The target is N-methyl glutamate dehydrogenase/oxidoreductase subunit D from Methylophaga, or possibly one domain of it.

Target sequence: MQDVVLKSPVAFAQASKKPVNGQVNGMEIALSFADASVEAANSEKLGICDVSNLSRFGVKGPHAADWLTASNITLPAGTNRWTKLDSGSLVMRLGNTEFFLEDQPENGLCQTLSEANVNESGVHKVIRNDAAFIVSGELTPALFSEVCAIDLSGDALEDNRLVMTVIAGVSATMLKQELNGQSVYRIWCDGTYGPYMWKTLLGIIEELGGGPVGFNFYYKIN

Starting minibinder sequence: MKYRKSPEEYKQQVIQVKKLFGEFLEKKITLPEIAKKVKMDEDDLKDLLYFLLQKHGIPVEKYF

Computed backbone of the complex, before any changes:
Amino acid sequence: MQDVVLKSPVAFAQASKKPVNGQVNGMEIALSFADASVEAANSEKLGICDVSNLSRFGVKGPHAADWLTASNITLPAGTNRWTKLDSGSLVMRLGNTEFFLEDQPENGLCQTLSEANVNESGVHKVIRNDAAFIVSGELTPALFSEVCAIDLSGDALEDNRLVMTVIAGVSATMLKQELNGQSVYRIWCDGTYGPYMWKTLLGIIEELGGGPVGFNFYYKIN
Amino acid sequence: MKYRKSPEEYKQQVIQVKKLFGEFLEKKITLPEIAKKVKMDEDDLKDLLYFLLQKHGIPVEKYF
Repeated sequence: MQDVVLKSPVAFAQASKKPVNGQVNGMEIALSFADASVEAANSEKLGICDVSNLSRFGVKGPHAADWLTASNITLPAGTNRWTKLDSGSLVMRLGNTEFFLEDQPENGLCQTLSEANVNESGVHKVIRNDAAFIVSGELTPALFSEVCAIDLSGDALEDNRLVMTVIAGVSATMLKQELNGQSVYRIWCDGTYGPYMWKTLLGIIEELGGGPVGFNFYYKIN
Repeated sequence: MKYRKSPEEYKQQVIQVKKLFGEFLEKKITLPEIAKKVKMDEDDLKDLLYFLLQKHGIPVEKYF
């Protein structure tokens, strides 16, 4: 039970778009920016959605993989790979001994792991303070060509690969996943750079004829 | 044409805000004063300060 409403790291940067906000996972997030048909068109053409409210957990160290496996978490076999658990949680292997997890809204795995005792040496929890986005649409190659030196439209994100790269001058982690039958891109960056990243990406997106997409488009919480 | 801030400018603004964060907590400098000094958009600054308070477990209602 908490007395303080958490906000997305881009909550004030979004205010001029007049979103309908709601609390999901204990954080205020933009649920919608426009009617469902407009958001569907944005998602299909070129859209960005703030999902910073999803629960995340990090862990690293020489025994981090064993610790996760003991908690019945299936791990990616290689570095710079990810997998999706049956629950829908993402498990990202950022290095040989470094892992990053993200839950679906109703899944409590990250919270459970963050609260679990670590009795082993070589297991170090990592606090995740990410701004997190979904980017979608047929014009994503045009967007990424303006902001990323790596060609993200080719093989870079195939076969459950992820990249840690620079997007619009900011370090970010990216992957491509299926969500609700749609192929989308995921972007995580440090929350301090969230407002810059949101405004920069949305500015280009709007120039290309796209727009913002609310959290409810992907997760239908209400 | 659409205006776009350079990443280097924004990174420098973040560094400067972090240096002023202690004075902000002590109520020695206000949000508008920081925005003017750092030349940062006030909504971006609100997000950044709100984020820093949350990250450090400091009650946001004391400042917002």

All structures and changes in binding described here are computed predictions, not measurements.

## Variant 1: Y10R and K11Q

What happens when the binder's first helix takes Y10R and K11Q?

Prediction: The pair is predicted to impair binding greatly. Binder Y10 and K11 hydrogen-bond to the target backbone at T192 and G169, respectively. Their replacements still lie against target Y193, but neither makes the bond. Losing these anchors probably outweighs a few new contacts elsewhere, though the cost cannot be divided between the substitutions. The starting sequence remains the working design.

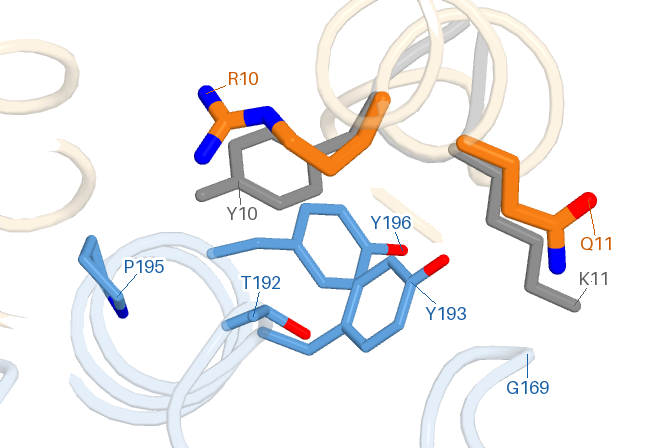
Y10R and K11Q near target G169, T192, Y193 and Y196, with old side chains in gray, new ones in orange and target residues in blue. Here and below, any dashes link polar atoms that lie close in one sampled model; the text follows the consensus of the predictions, so the two can differ.

## Variant 2: R4I

How does the first helix respond to R4I, which trades a charge for a hydrocarbon?

Prediction: R4I is predicted to impair binding. The arginine forms a salt bridge with target E146 and rests against I204, whereas isoleucine touches target T200 and I204 but cannot pair with a charge. The missing bridge is an obvious suspect, but these contacts do not establish it as the cause.

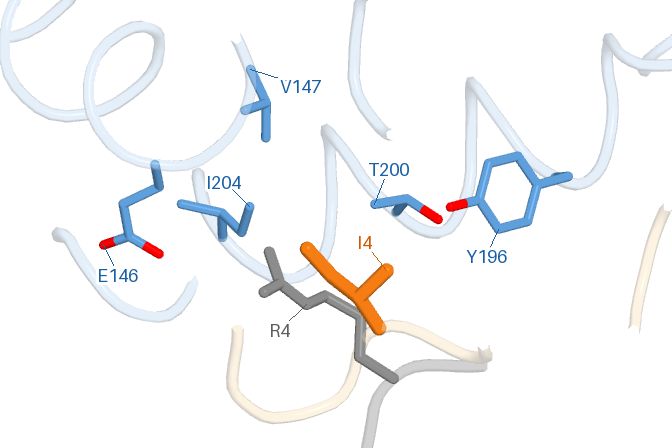
R4I beside target E146, T200 and I204.

## Variant 3: F51Y and K55E

What do F51Y and K55E do in the binder's third helix?

Prediction: Together they are predicted to impair binding severely. Binder F51 sits against target N129, G191 and T192; tyrosine keeps the last two but exchanges N129 for P9. Glutamate at binder position 55 only grazes target N129, where lysine made firm contact. The added hydroxyl, the reversed charge or both may unsettle this patch.

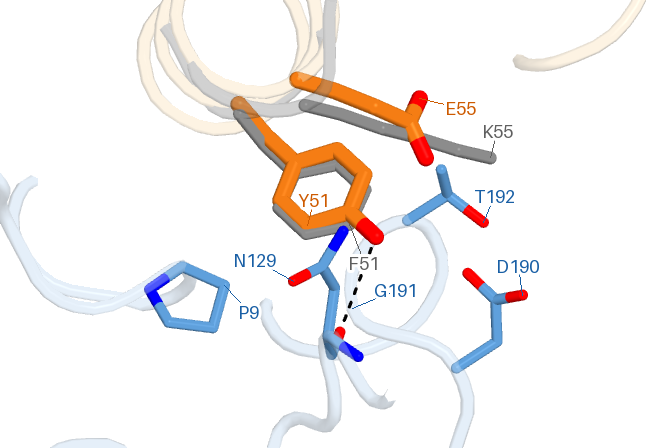
F51Y and K55E with target P9, N129, G191 and T192.

## Variant 4: S6L

What comes of enlarging a first-helix side chain with S6L?

Prediction: This substitution is predicted to impair binding. Serine merely brushes target Y196, while leucine reaches target G169, Y193 and Y196 and forms a backbone-to-backbone hydrogen bond with A168. In the new pose, however, binder Y10 loses its bond to target T192. The added contacts may come at the expense of a better arrangement.

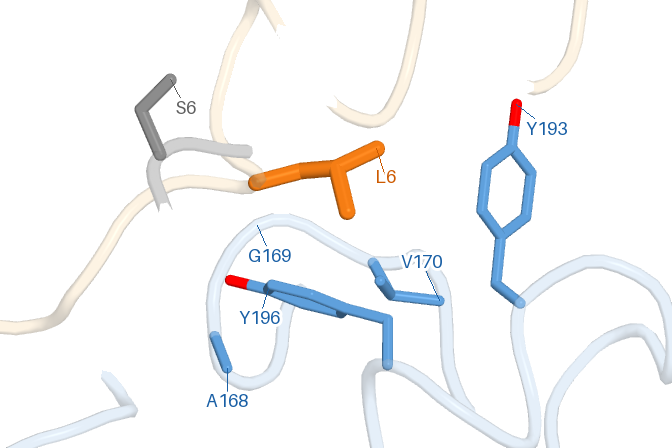
S6L near target A168, G169, Y193 and Y196, with the old binder laid onto the new pose.

## Variant 5: S6A

How does the smaller substitution S6A fare at the same position?

Prediction: S6A is also predicted to impair binding. Alanine has no lasting contact with the target, but serine hardly reaches target Y196 to begin with, so the contacts explain little. Since both nonpolar replacements fare worse, serine's hydroxyl may help shape this part of the binder.

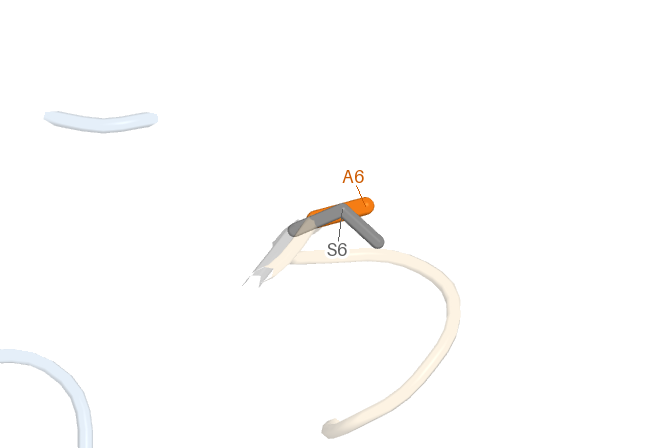
S6A, with no target residue close enough to draw.

## Variant 6: Q54R and K55Y

What follows from placing Q54R and K55Y in the third helix?

Prediction: The two are predicted to impair binding sharply. Binder Q54 lies against target L6 and hydrogen-bonds to the backbone of target K7; arginine keeps only the L6 contact. Tyrosine at binder position 55 largely gives up lysine's contact with target N129. Either loss could loosen this end of the helix.

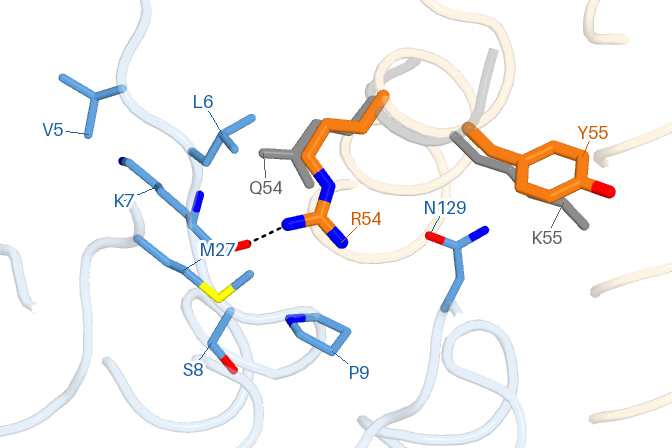
Q54R and K55Y alongside target L6, K7 and N129.

## Variant 7: P7I and F51S

What is the effect of P7I in the first helix with F51S in the third?

Prediction: The combination is predicted to impair binding greatly. Isoleucine preserves proline's contacts with target G169 and Y196 and adds Y193. Serine only skims target P9 and G191, where the phenylalanine ring covered N129, G191 and T192. Removing that ring seems the likelier cause, although F51S is not tested alone.

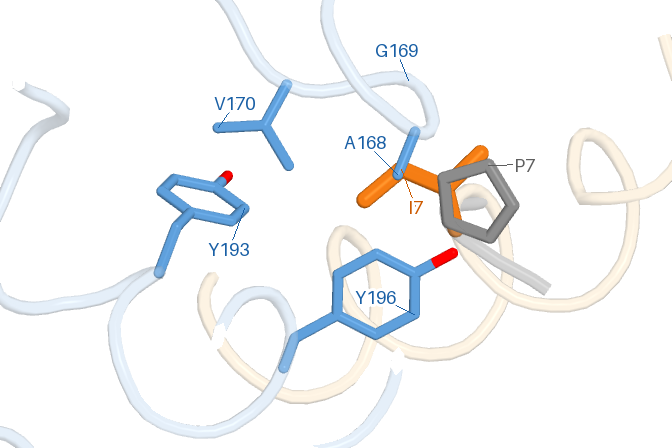
P7I against target G169, Y193 and Y196.

## Variant 8: Y3R

Does Y3R, early in the first helix, alter binding?

Prediction: Binding is predicted to stay about the same. Neither side chain holds a steady contact with the target, and the substitution is not kept. Binder R4 loses its salt bridge to target E146 without evident cost, which suggests that the bridge is dispensable.

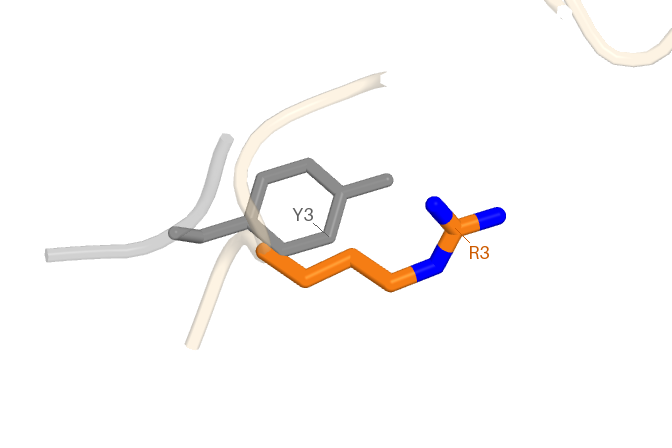
Y3R, with no target residue near enough to be shown.

## Variant 9: R4K and D43Q

How does the design fare with R4K in the first helix and D43Q in the third?

Prediction: These substitutions are predicted to impair binding. Lysine retains arginine's charge but loses its contacts with target E146 and I204. Glutamine stays against target F12, as aspartate does, and adds a hydrogen bond to its backbone. Alongside R4I, this hints that arginine suits binder position 4, but D43Q may share the blame.

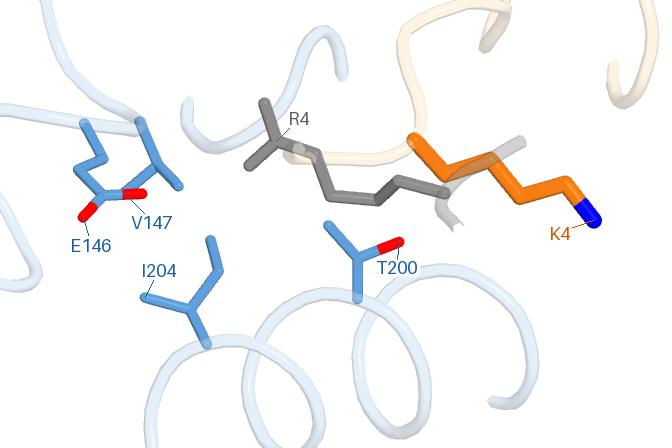
R4K near target E146, T200 and I204.

## Variant 10: P7V and V14L

What results from P7V and V14L, both in the first helix?

Prediction: This pair is predicted to improve binding. Valine at binder position 7 keeps proline's contacts with target G169 and Y196. At position 14, the longer leucine settles against target T192 and Y193, which valine scarcely reaches. Binder Y3 also gains contact with target V147 and a backbone hydrogen bond to Y196, while binder R4 lets go of target E146 and I204.

Fuller hydrophobic packing is a plausible explanation, though neither substitution can take the credit alone. Both are carried into the working design.

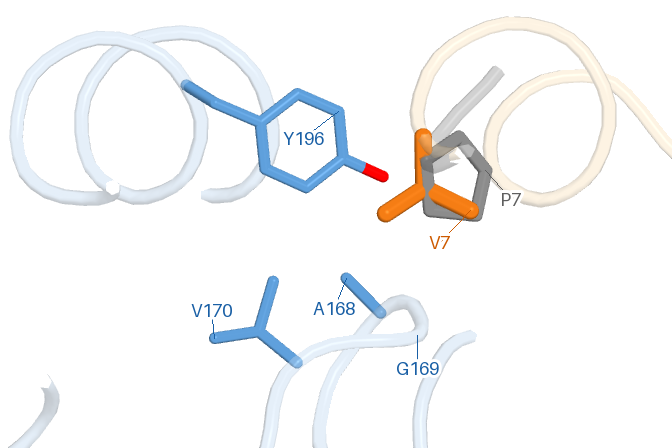
P7V beside target G169 and Y196.

## Variant 11: D47N

What happens when D47N turns a third-helix carboxylate into an amide?

Prediction: D47N is predicted to impair binding severely. The aspartate hydrogen-bonds to the backbone of target A11, F12 and A13, at the start of a helix. Asparagine bonds to target P9 and F12 instead, and binder D44 loses contact with target P195. A helix's first turn exposes backbone NH groups, so a negative side chain with two accepting oxygens probably fits better than a neutral amide.

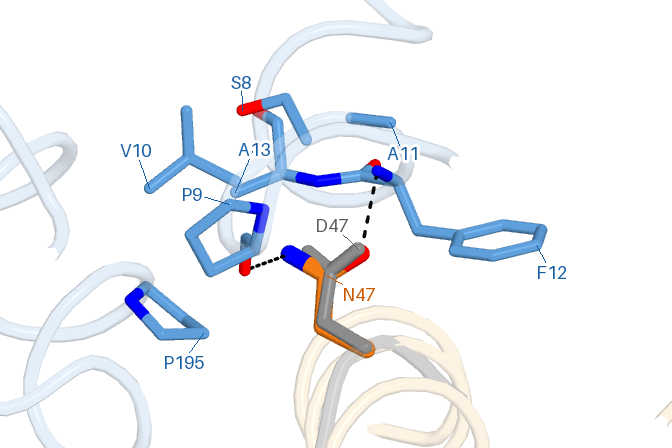
D47N with target P9, A11, F12, A13 and P195.

## Variant 12: Y3V and D47M

How do Y3V and D47M affect the working design?

Prediction: They are predicted to impair binding by a wide margin. Methionine touches target V10, F12, A13 and P195 but makes none of aspartate's hydrogen bonds. Valine loses binder Y3's contacts with target V147, A168, G169 and Y196. The result fits a need for aspartate at binder position 47, although both losses may contribute.

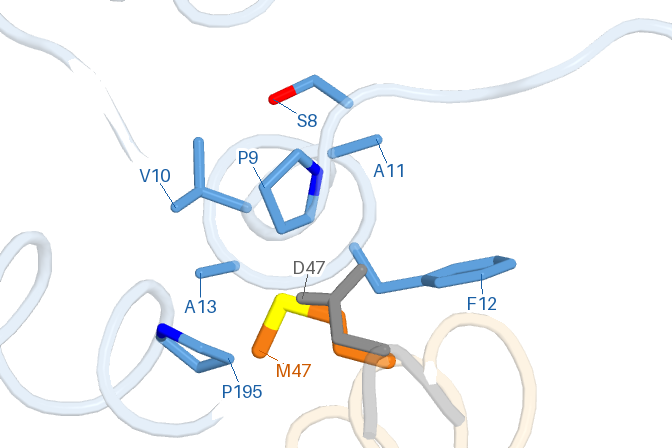
D47M among target V10, A11, F12, A13 and P195.

## Variant 13: K2D

What does reversing a charge with K2D do in the binder's opening loop?

Prediction: The reversal is predicted to improve binding. Lysine forms a salt bridge with target E207, whereas aspartate has no stable target partner, so the local contacts do not explain the gain. Farther along, binder K11 recovers its hydrogen bond to the backbone of target G169, perhaps because the first helix sits better. K2D joins P7V and V14L in the working design.

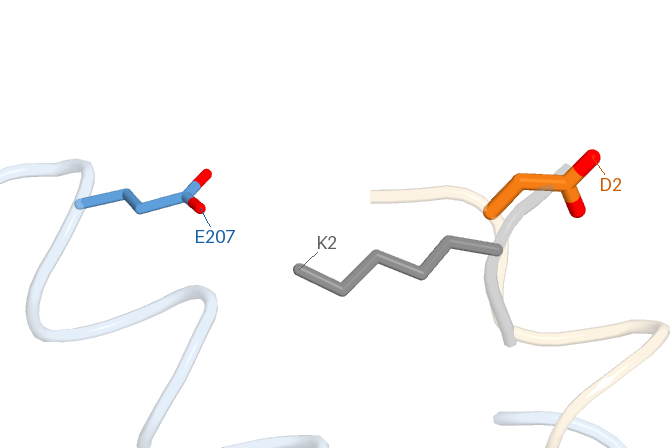
K2D and target E207.

## Variant 14: K11T and P59N

What changes with K11T in the first helix and P59N in the binder's tail?

Prediction: Little change in binding is predicted. Threonine hydrogen-bonds to target Y193, replacing lysine's packing there and its bond to target G169. Asparagine just brushes target V4, while proline has no steady contact. One hydrogen bond may compensate for the other, and neither substitution is kept.

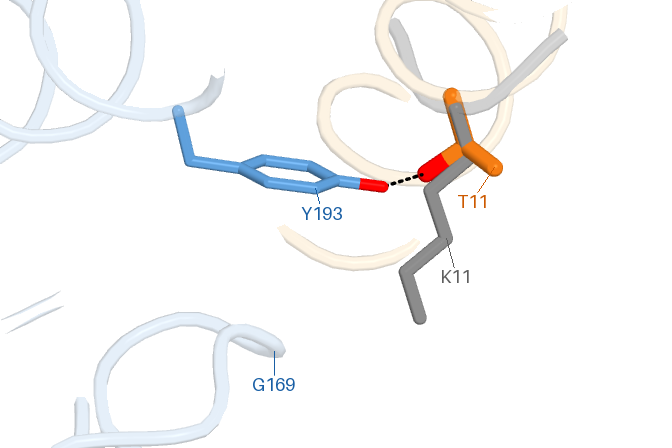
K11T next to target G169 and Y193.

## Variant 15: D47N and K55M

How does D47N behave when K55M accompanies it in the third helix?

Prediction: This pairing is predicted to impair binding greatly. Methionine maintains lysine's contact with target N129, but of aspartate's backbone bonds, asparagine retains only the one to target F12. Binder D43 and D44 also lose their packing against target F12 and P195, respectively. Given its effect alone, D47N probably accounts for the decline.

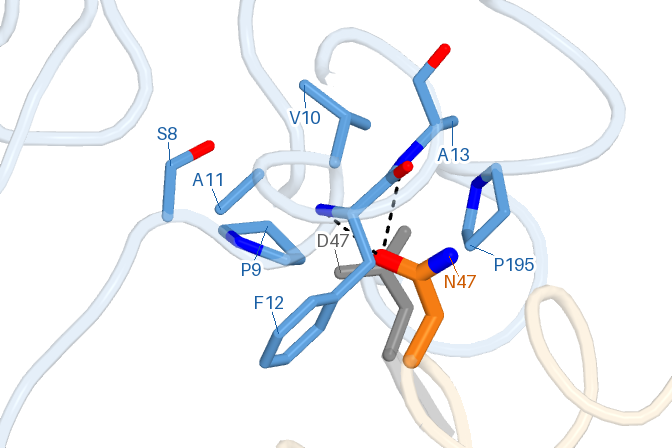
D47N facing target A11, F12, A13 and P195.

## Variant 16: E61H

What is the effect of E61H in the binder's tail?

Prediction: E61H leaves predicted binding essentially unchanged. Glutamate makes only glancing contact with target V4, while histidine rests against target M1 and V4. Chain ends are often mobile, which may be why the extra contact brings no clear benefit. The working design keeps glutamate.

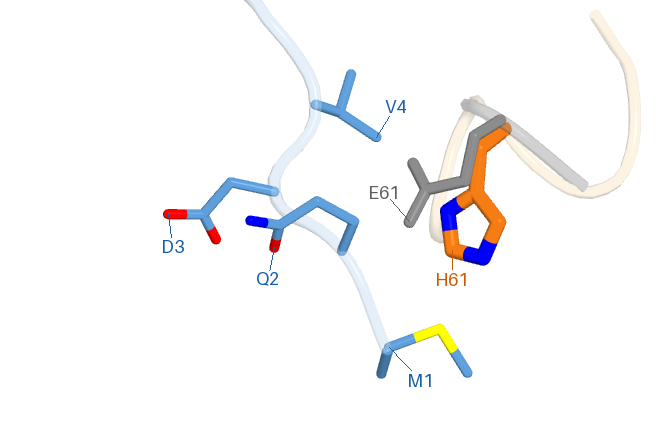
E61H near target M1 and V4.

## Variant 17: M1S

Does shortening the binder's first residue with M1S matter?

Prediction: No appreciable change in binding is expected. Methionine leans against target E207, and serine finds no lasting partner. That peripheral contact appears to contribute little, and the substitution is not adopted.

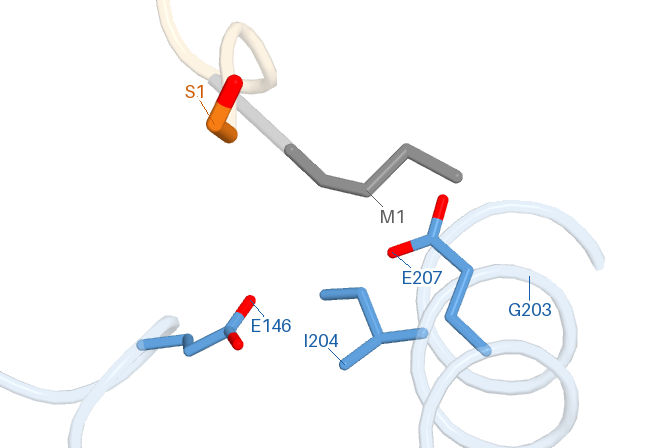
M1S with target I204 and E207.

## Variant 18: D47N

What does D47N do alone, now that the working design carries K2D?

Prediction: Once again, it is predicted to impair binding severely. Asparagine bonds to the backbone of target P9 and F12 but loses the bonds to A11 and A13. Binder D43 and D44 also slip from target F12 and P195. The repeated outcome supports the inference that this site favors a carboxylate, and that similar size is not enough.

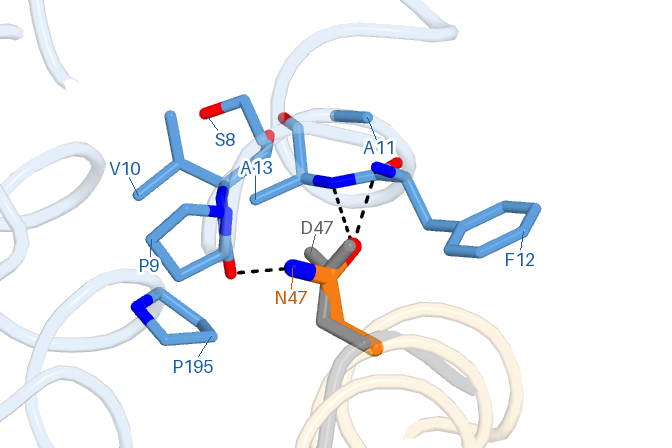
D47N beside target P9, A11, F12, A13 and P195.

## What this target wants

The best design overall carries K2D, P7V and V14L. It is predicted to bind better than the starting design, and its interface is modelled with confidence.

Final sequence: MDYRKSVEEYKQQLIQVKKLFGEFLEKKITLPEIAKKVKMDEDDLKDLLYFLLQKHGIPVEKYF

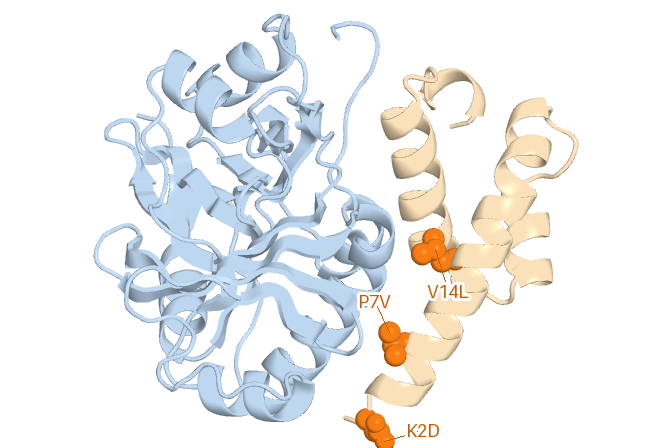
The final complex, with the target in pale blue, the binder in pale orange and the side chains changed by K2D, P7V and V14L as orange spheres.

The predictions most clearly favor aspartate at binder position 47, where it accepts hydrogen bonds from the backbone of target A11, F12 and A13. Along the same helix, they favor the ring of F51 against target N129, G191 and T192, the amide of Q54 bonded to target K7, and the long side chain of K55 against target N129. These three preferences are less certain because they rest on paired substitutions.

In the binder's first helix, the predictions favor Y10, which combines aromatic packing with a hydrogen bond to target T192, and the hydrophobic pair V7 and L14 against the target surface around Y193 and Y196. Binder position 11 appears to accept lysine or threonine, each with a hydrogen bond. Aspartate at position 2, arginine at 4 and serine at 6 are preferred for reasons the contacts leave unclear, while positions 1 and 61 tolerate the changes tried.

The changes to avoid are a neutral residue at binder position 47, nonpolar replacements for S6, and substitutions that sacrifice F51's packing or the bonds from Y10 and Q54 to the target backbone. An added contact or salt bridge does not by itself mean stronger predicted binding.